# An antibody Fv against a bacterial GNAT family N-acetyltransferase

The target was a bacterial GNAT family N-acetyltransferase: MIVRPATASDAGPIARVQVISWQEAYRGILPLEYLAGLSVYERQEIWAKSILQEMPKLLVAEIDGQVVGFLAMGPCRDDRAASSQHEIWAFYVEPARWSQGVGYRLWLASRDILVECGAGRISLWVIAGNERAIRFYRSAGFVPEAGSKKPFELGGVTLEEERYVWELA

The starting Fv, numbered sequentially along each chain, was: VH: QVQLQQPGAELVKPGASVKLSCKASGYSFSSSVMHWVKQRPGRGLEWIGRIDPEKGETKYNEKFKSKATLTVDKPSSTAYMQLSSLTSEDSAVYYCAREDRNTVFVGDYWGQGTTLTVSS VL: QAVVTQESALTTSPGETVTLTCRSSTGRHEQLWFANWVQEKPDHLFTGLIGGTINRVPGVPARFSGSLIGDKAALTITGAQTEDEAIYFCALEILPYVVFGGGTKLTVL

The two are predicted to dock like this:
Amino acid sequence: MIVRPATASDAGPIARVQVISWQEAYRGILPLEYLAGLSVYERQEIWAKSILQEMPKLLVAEIDGQVVGFLAMGPCRDDRAASSQHEIWAFYVEPARWSQGVGYRLWLASRDILVECGAGRISLWVIAGNERAIRFYRSAGFVPEAGSKKPFELGGVTLEEERYVWELA
Amino acid sequence: QVQLQQPGAELVKPGASVKLSCKASGYSFSSSVMHWVKQRPGRGLEWIGRIDPEKGETKYNEKFKSKATLTVDKPSSTAYMQLSSLTSEDSAVYYCAREDRNTVFVGDYWGQGTTLTVSS
Amino acid sequence: QAVVTQESALTTSPGETVTLTCRSSTGRHEQLWFANWVQEKPDHLFTGLIGGTINRVPGVPARFSGSLIGDKAALTITGAQTEDEAIYFCALEILPYVVFGGGTKLTVL
Repeated sequence: MIVRPATASDAGPIARVQVISWQEAYRGILPLEYLAGLSVYERQEIWAKSILQEMPKLLVAEIDGQVVGFLAMGPCRDDRAASSQHEIWAFYVEPARWSQGVGYRLWLASRDILVECGAGRISLWVIAGNERAIRFYRSAGFVPEAGSKKPFELGGVTLEEERYVWELA
Repeated sequence: QVQLQQPGAELVKPGASVKLSCKASGYSFSSSVMHWVKQRPGRGLEWIGRIDPEKGETKYNEKFKSKATLTVDKPSSTAYMQLSSLTSEDSAVYYCAREDRNTVFVGDYWGQGTTLTVSS
Repeated sequence: QAVVTQESALTTSPGETVTLTCRSSTGRHEQLWFANWVQEKPDHLFTGLIGGTINRVPGVPARFSGSLIGDKAALTITGAQTEDEAIYFCALEILPYVVFGGGTKLTVL
């Protein structure tokens, strides 16, 4: 397994991983029609732009020449965020590769990059009901931030999200 | 030098259709995406949709899906927007704007706009 | 149906630094967006300044910069000039759409 920065040719594979991971992870959370309508082509356009501008920055996990997971990282997008605050913007592993250490390898690589760049605090947002992701983040040393729960609209439904925070000891 | 040429004005009657043009020059037409934008006084800018000239693929703002039809003519490097069933609500300035596919820029170059007047 | 919010008007003076902001009603964490900044001068003259949130369009003066400040896209003019008096629109690319803000009228006195 190789963890490396994304290149332009990875935009399609990253989009595929995102779509199939959403379709599995959010089954029962988001409407079936919305999940079925997700477009790899539309997602590829967004990730191609991200790779081109290096914002957010992307890491991929590769097994046998295939991208099986990715992580997008950037500055913290909360109001009044300090320069030492960073955020994981997206983090997905294809379902067939869950529980095989791919996510942990991506997290460790991203953490080391962010800490070297001065990160003291790394945060992310988790959708309520995504219990597999919550268990992973807790095992990686993230804790839920008290009072952070808030609603948002996606796929024609109102969902709840909560911020999880990792702090440099 | 990138240029997007639009007619200055169009006068049409309610219920009619009009086809607005945007002639591109100074770049490879098929390498960029063309966007269309509506501006009414005091109402700001509204995105209508975009067209990829390579395959003719389109995306529309839902508000405009039944109003606007985007096409291209590759040999003349011209993008078109047809507006149907015109009403006074369609009186506005309409712009074309380029998206450079090889960079991250949307709206790096704009046409000067066509003023559409729908008048009985 | 995202709503993009900008300051309606800002006033600055020549030589000062001014920052315009742009925020989406849908948030940022479940959908990526990219900010584009365009300048409108009299007689419907539109000029692109920033794309991809942080990238200056080639030929745009270096005093214009794009950034992400918390949950907002920002356009900063460092050392404003009298010719910078204009209306500035934010256009957010929010998959599958592009959504414009209401525009900020910048006055340079």

All structures and outcomes described here were computed from models of the binding interface, not measured.

## The light-chain loops

The first candidate carried VL F34H, in CDR-L1. The original phenylalanine lay against I46, K49, S50 and Q53 on a target helix. The candidate scored below the starting design, which remained the reference. Histidine still packed against that helix and formed hydrogen bonds to target S50, Q53 and the backbone of I46, while VL L32 lost contact with target W89. Polar groups must shed water to enter an interface, and the new bonds may not have repaid that cost.

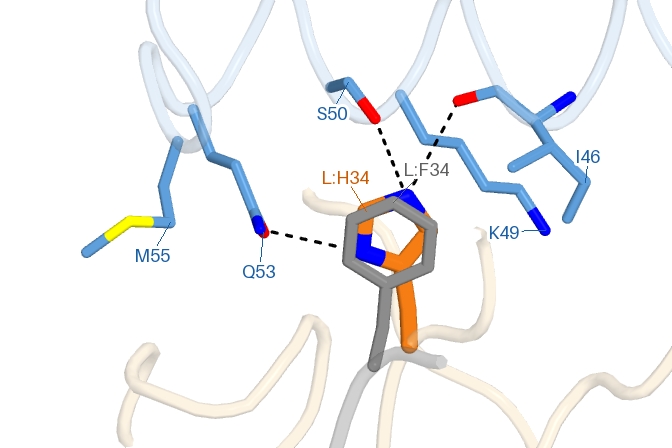
VL F34H, with the old side chain in gray, the new one in orange, and target I46, K49, S50, Q53 and M55 in blue. Dashes in these pictures mark polar contacts in a single prediction; the text follows the consensus of the predictions, so the two can differ.

VL H29W replaced a CDR-L1 histidine that packed against target W125 and E161 and hydrogen-bonded to the latter. Computed binding went down. Tryptophan kept a bond to E161 and spread across target W125, V126, I127 and F152. These broader contacts did not explain the decline, although the larger ring may have been harder to accommodate.

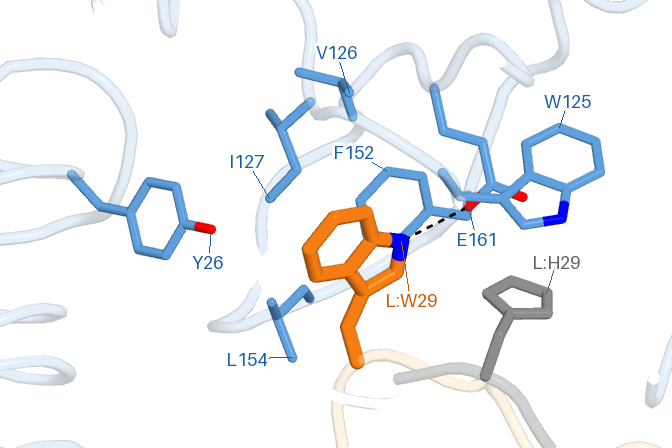
VL H29W near target W125, I127, F152 and E161, with the old binder laid onto the new pose.

The next candidate combined VL E30S with VL P96H. The glutamate had rested on target F152 and L154, close to the like charge of E161, and the CDR-L3 proline had only grazed target E42. The pair scored above the reference and took its place. Serine retained the F152 contact, while histidine packed against target E42 and E45 and hydrogen-bonded to E45. VL N55 also gained a hydrogen bond to target Q53. Relief of charge repulsion, a better hold on the helix, or both could account for the gain.

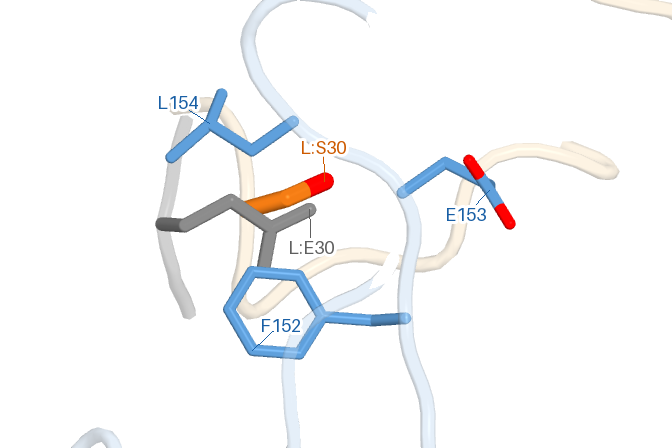
VL E30S beside target F152, E153 and L154.

VL L32S altered a CDR-L1 leucine nestled among target I46, W47, P56 and W89. This mutation was expected to reduce affinity and was dropped. Serine made only marginal contact with I46, and VL R28 lost its backbone hydrogen bond to target R77. A small polar side chain probably left this hydrophobic pocket underfilled.

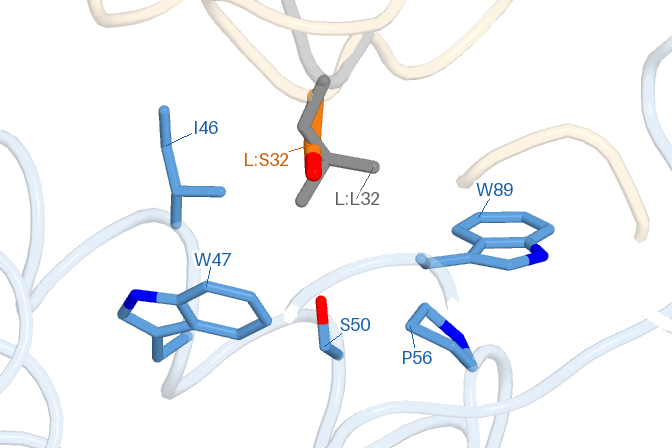
VL L32S among target I46, W47, P56 and W89.

## Around target Q53 and the strands facing CDR-L1

In CDR-H3, VH T103D was paired with VH V104A. The threonine had lightly touched target K49 and L52, whereas the valine packed against K49, L52 and Q53. Computed binding fell sharply, and the reference stood. Aspartate made a backbone hydrogen bond with Q53, but alanine reached only K49, and the bond from VL N55 to Q53 disappeared. Lost nonpolar packing was a plausible cause, though the added charge may also have contributed.

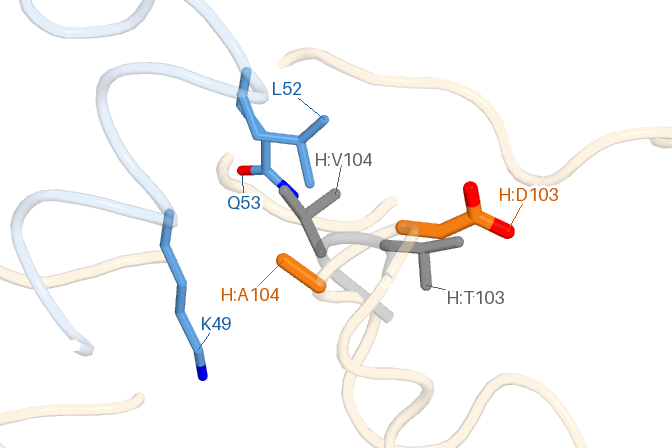
VH T103D and V104A beside target K49, L52 and Q53.

VL S30H changed the serine introduced earlier, which packed only against target F152. The candidate scored above the reference and was carried forward, still bearing VL H96. The new histidine lay against target W125, I127 and F152 and hydrogen-bonded to E161. Its neighbors adjusted as well: VL H29 gained a backbone hydrogen bond to target R77 and VL Q31 reached target L154, while VL R28 lost its salt bridge to target D78. Histidine probably suited this mixed surface by offering a ring to the nonpolar residues and a hydrogen-bond donor to the acid, a combination that neither glutamate nor serine could supply.

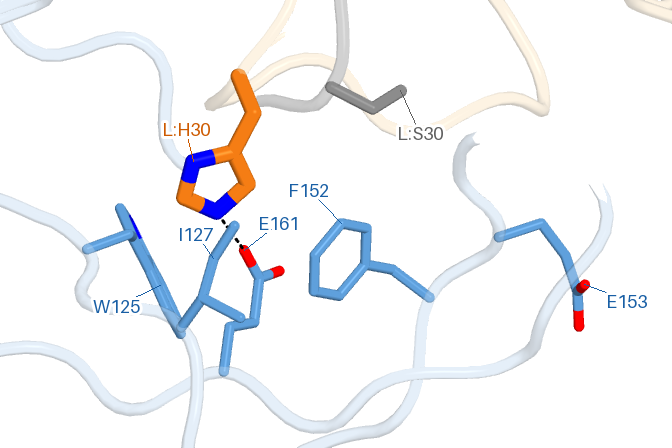
VL S30H near target W125, I127, F152 and E161.

Another candidate joined VH T103E to VL N55H. The threonine had skimmed target K49 and L52, and the CDR-L2 asparagine had hydrogen-bonded to target Q53. Together the mutations were expected to reduce affinity, so neither was kept. Glutamate scarcely reached L52, while histidine packed against Q53 and bonded to its backbone. VH R101 even gained a salt bridge to target E45, so the contacts offered no clear reason for the loss.

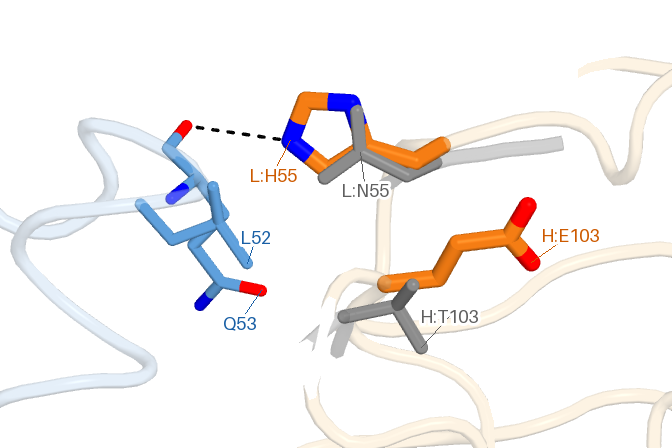
VL N55H and VH T103E beside target L52 and Q53.

VL R28S and VL Q31E were tested together in CDR-L1. The arginine had made a backbone hydrogen bond to target R77, and the glutamine had leaned on target L154. Computed binding was essentially unchanged, and the reference was retained. Serine hardly touched R77, while glutamate formed a salt bridge with target R43. The new ion pair may have offset the lost contacts, or both positions may have mattered little.

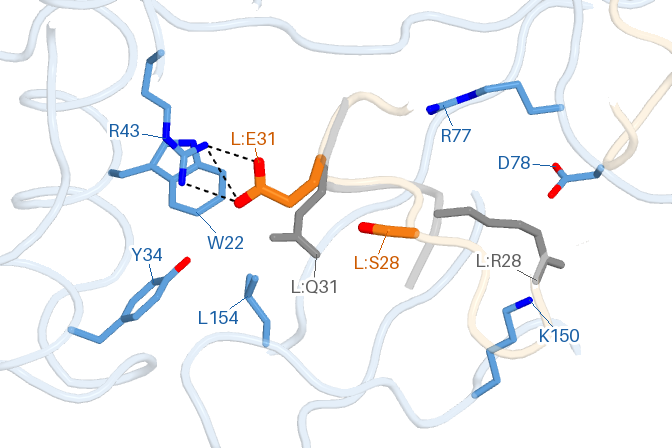
VL R28S and Q31E with target R43, R77, D78 and L154.

VH V104L and VL F34N changed two residues on the target helix, where the valine had contacted K49 and Q53 and the phenylalanine K49 and S50. This candidate scored far below the reference and was discarded. The complex could not be modelled reliably, so no new contacts could be assigned. Leucine may have crowded its site, or asparagine may have been a poor substitute for the aromatic ring, but their effects could not be separated.

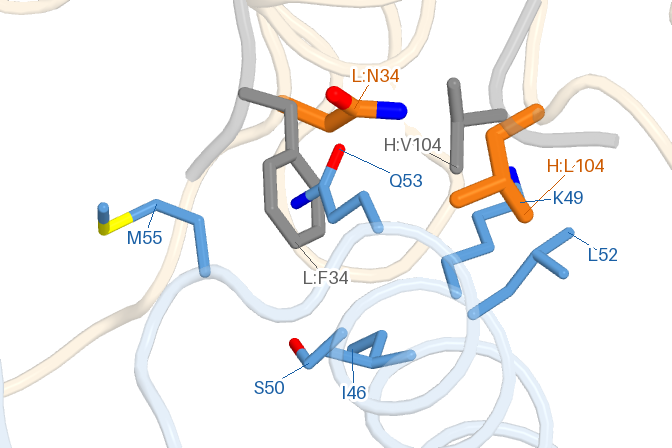
VH V104L and VL F34N with target K49, S50, L52 and Q53.

## The target helix and its surroundings

VH V33Y, in CDR-H1, was combined with VL H96L. The valine had no consistent target contact, while the histidine packed against target E42 and E45 and hydrogen-bonded to E45. The candidate scored about level with the reference and was not adopted. Leucine covered target E42, E45 and I46, and tyrosine both packed against E45 and hydrogen-bonded to it. The heavy chain may thus have supplied the bond that the light chain gave up.

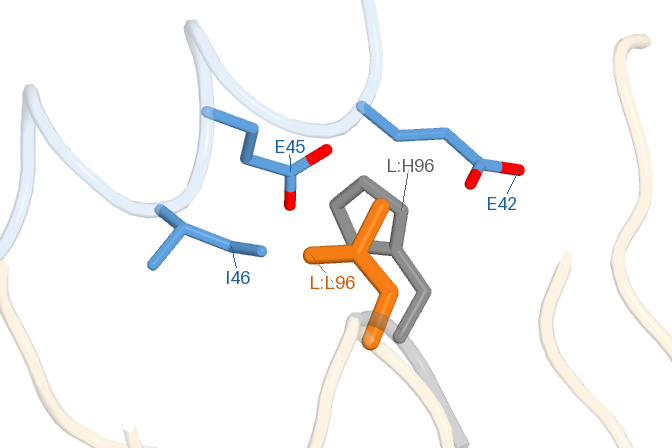
VL H96L beside target E42, E45 and I46.

VH V106A accompanied VL L32V in the next candidate. The CDR-H3 valine had only brushed target K49, and the leucine occupied the pocket formed by target I46, W47, P56 and W89. Predicted affinity held steady, leaving the reference in place. Alanine remained at the fringe of K49, and the new VL valine touched the same pocket residues as leucine. Set beside the serine result, this suggested that the pocket could accept a shorter side chain provided it stayed hydrophobic.

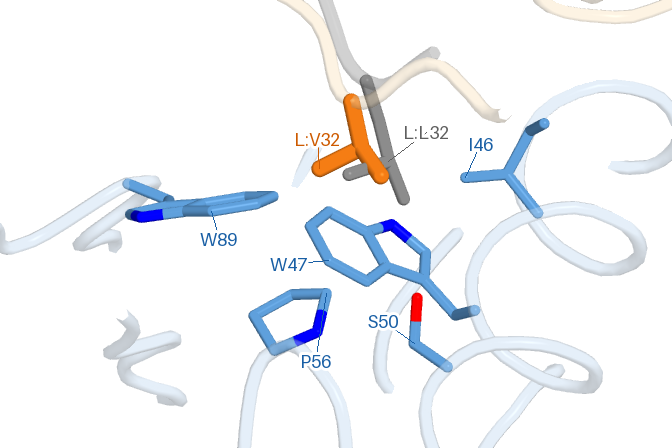
VL L32V among target I46, W47, P56 and W89.

VL Q31E was then made alone, replacing the glutamine that lay against target L154. Computed binding hardly moved, and the mutation was not kept. This time glutamate made only glancing contacts with target Y34, R77 and L154, with no salt bridge to R43. The earlier ion pair therefore seemed not to be a dependable feature of this mutation.

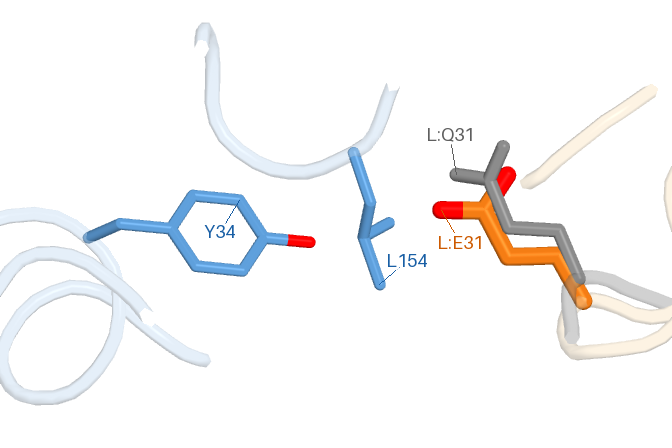
VL Q31E near target Y34 and L154.

VL G52A added a methyl group to a CDR-L2 glycine whose backbone hydrogen-bonded to target Q53. The mutation was expected to reduce affinity greatly, and glycine stayed. Alanine packed against Q53 but lacked the hydrogen bond, and framework residue VL L68 lost contact with target M55. Even a methyl group probably obstructed the close approach, or disturbed the backbone shape, that glycine allowed.

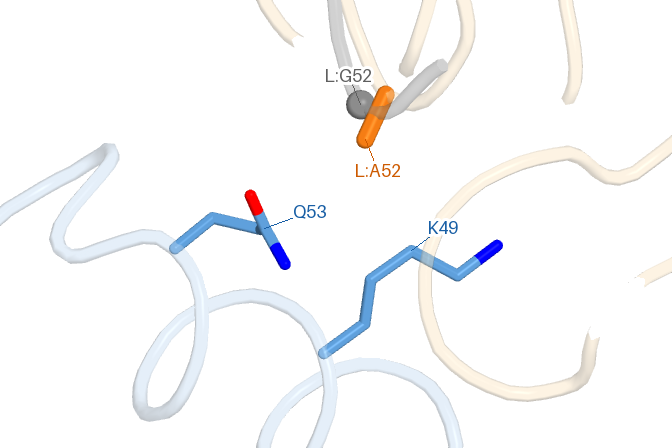
VL G52A beside target K49 and Q53.

VL F34A was paired with VL H96R. The phenylalanine had covered target K49 and S50, and the histidine had contacted target E42 and E45, with a hydrogen bond to E45. The candidate scored below the reference. Alanine had no stable target contact, while arginine packed against both glutamates and exchanged the E45 bond for a salt bridge to E42. Loss of the phenyl ring would fit the other results at VL position 34, although arginine was never tested alone.

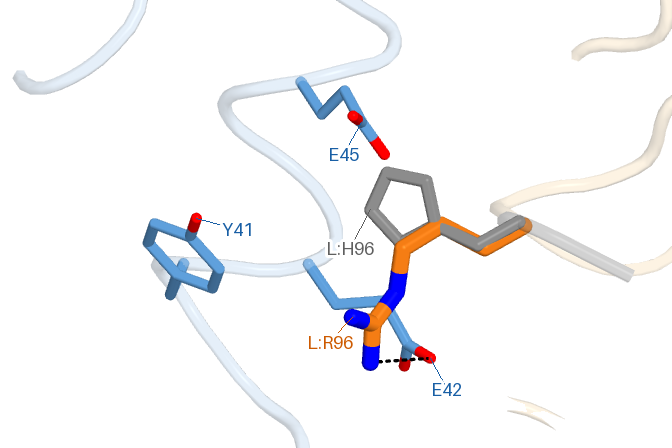
VL H96R near target Y41, E42 and E45.

## The whole interface

The best design came from the VL S30H candidate and differed from the start by VL E30H and VL P96H. It scored far above the starting design, and its interface was predicted with confidence.

Its sequence was: VH: QVQLQQPGAELVKPGASVKLSCKASGYSFSSSVMHWVKQRPGRGLEWIGRIDPEKGETKYNEKFKSKATLTVDKPSSTAYMQLSSLTSEDSAVYYCAREDRNTVFVGDYWGQGTTLTVSS VL: QAVVTQESALTTSPGETVTLTCRSSTGRHHQLWFANWVQEKPDHLFTGLIGGTINRVPGVPARFSGSLIGDKAALTITGAQTEDEAIYFCALEILHYVVFGGGTKLTVL

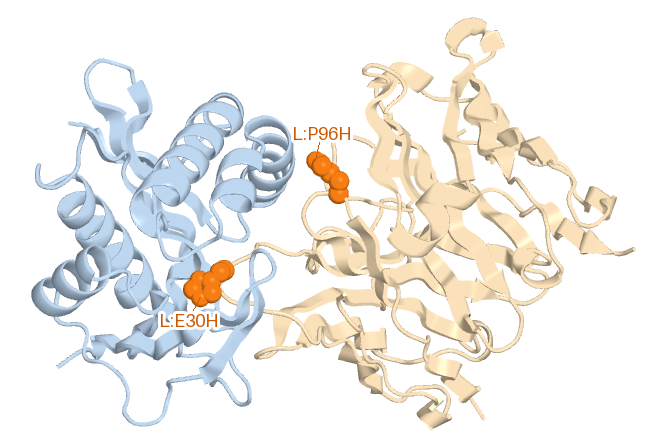
The final complex, with the target in pale blue, the binder in pale orange, and the side chains changed by VL E30H and P96H as orange spheres.

The predictions favored histidine at VL position 30, where a ring could meet target W125, I127 and F152 while bonding to E161. They also appeared to favor a hydrogen-bond donor for target E45, supplied by VL H96 or, at a similar score, by VH Y33 alongside VL L96, though neither was tested in isolation. Salt bridges from VH R50 and K59 to target E45 and E42, and from VH E99 and VL E93 to target K49, also lined the helix, but these binder residues were never mutated.

Elsewhere, the models favored leucine or valine at VL position 32, phenylalanine at VL 34, histidine over tryptophan at VL 29, and especially glycine at VL 52. Paired mutations gave less direct support for keeping VH T103, VH V104 and VL N55, whereas VL positions 28 and 31 tolerated the changes tried. The predictions argued against adding bulk at the glycine facing target Q53, against replacing nonpolar packing residues with polar or very small ones, and probably against placing an acid beside target E161. Extra contacts alone did not ensure better computed binding.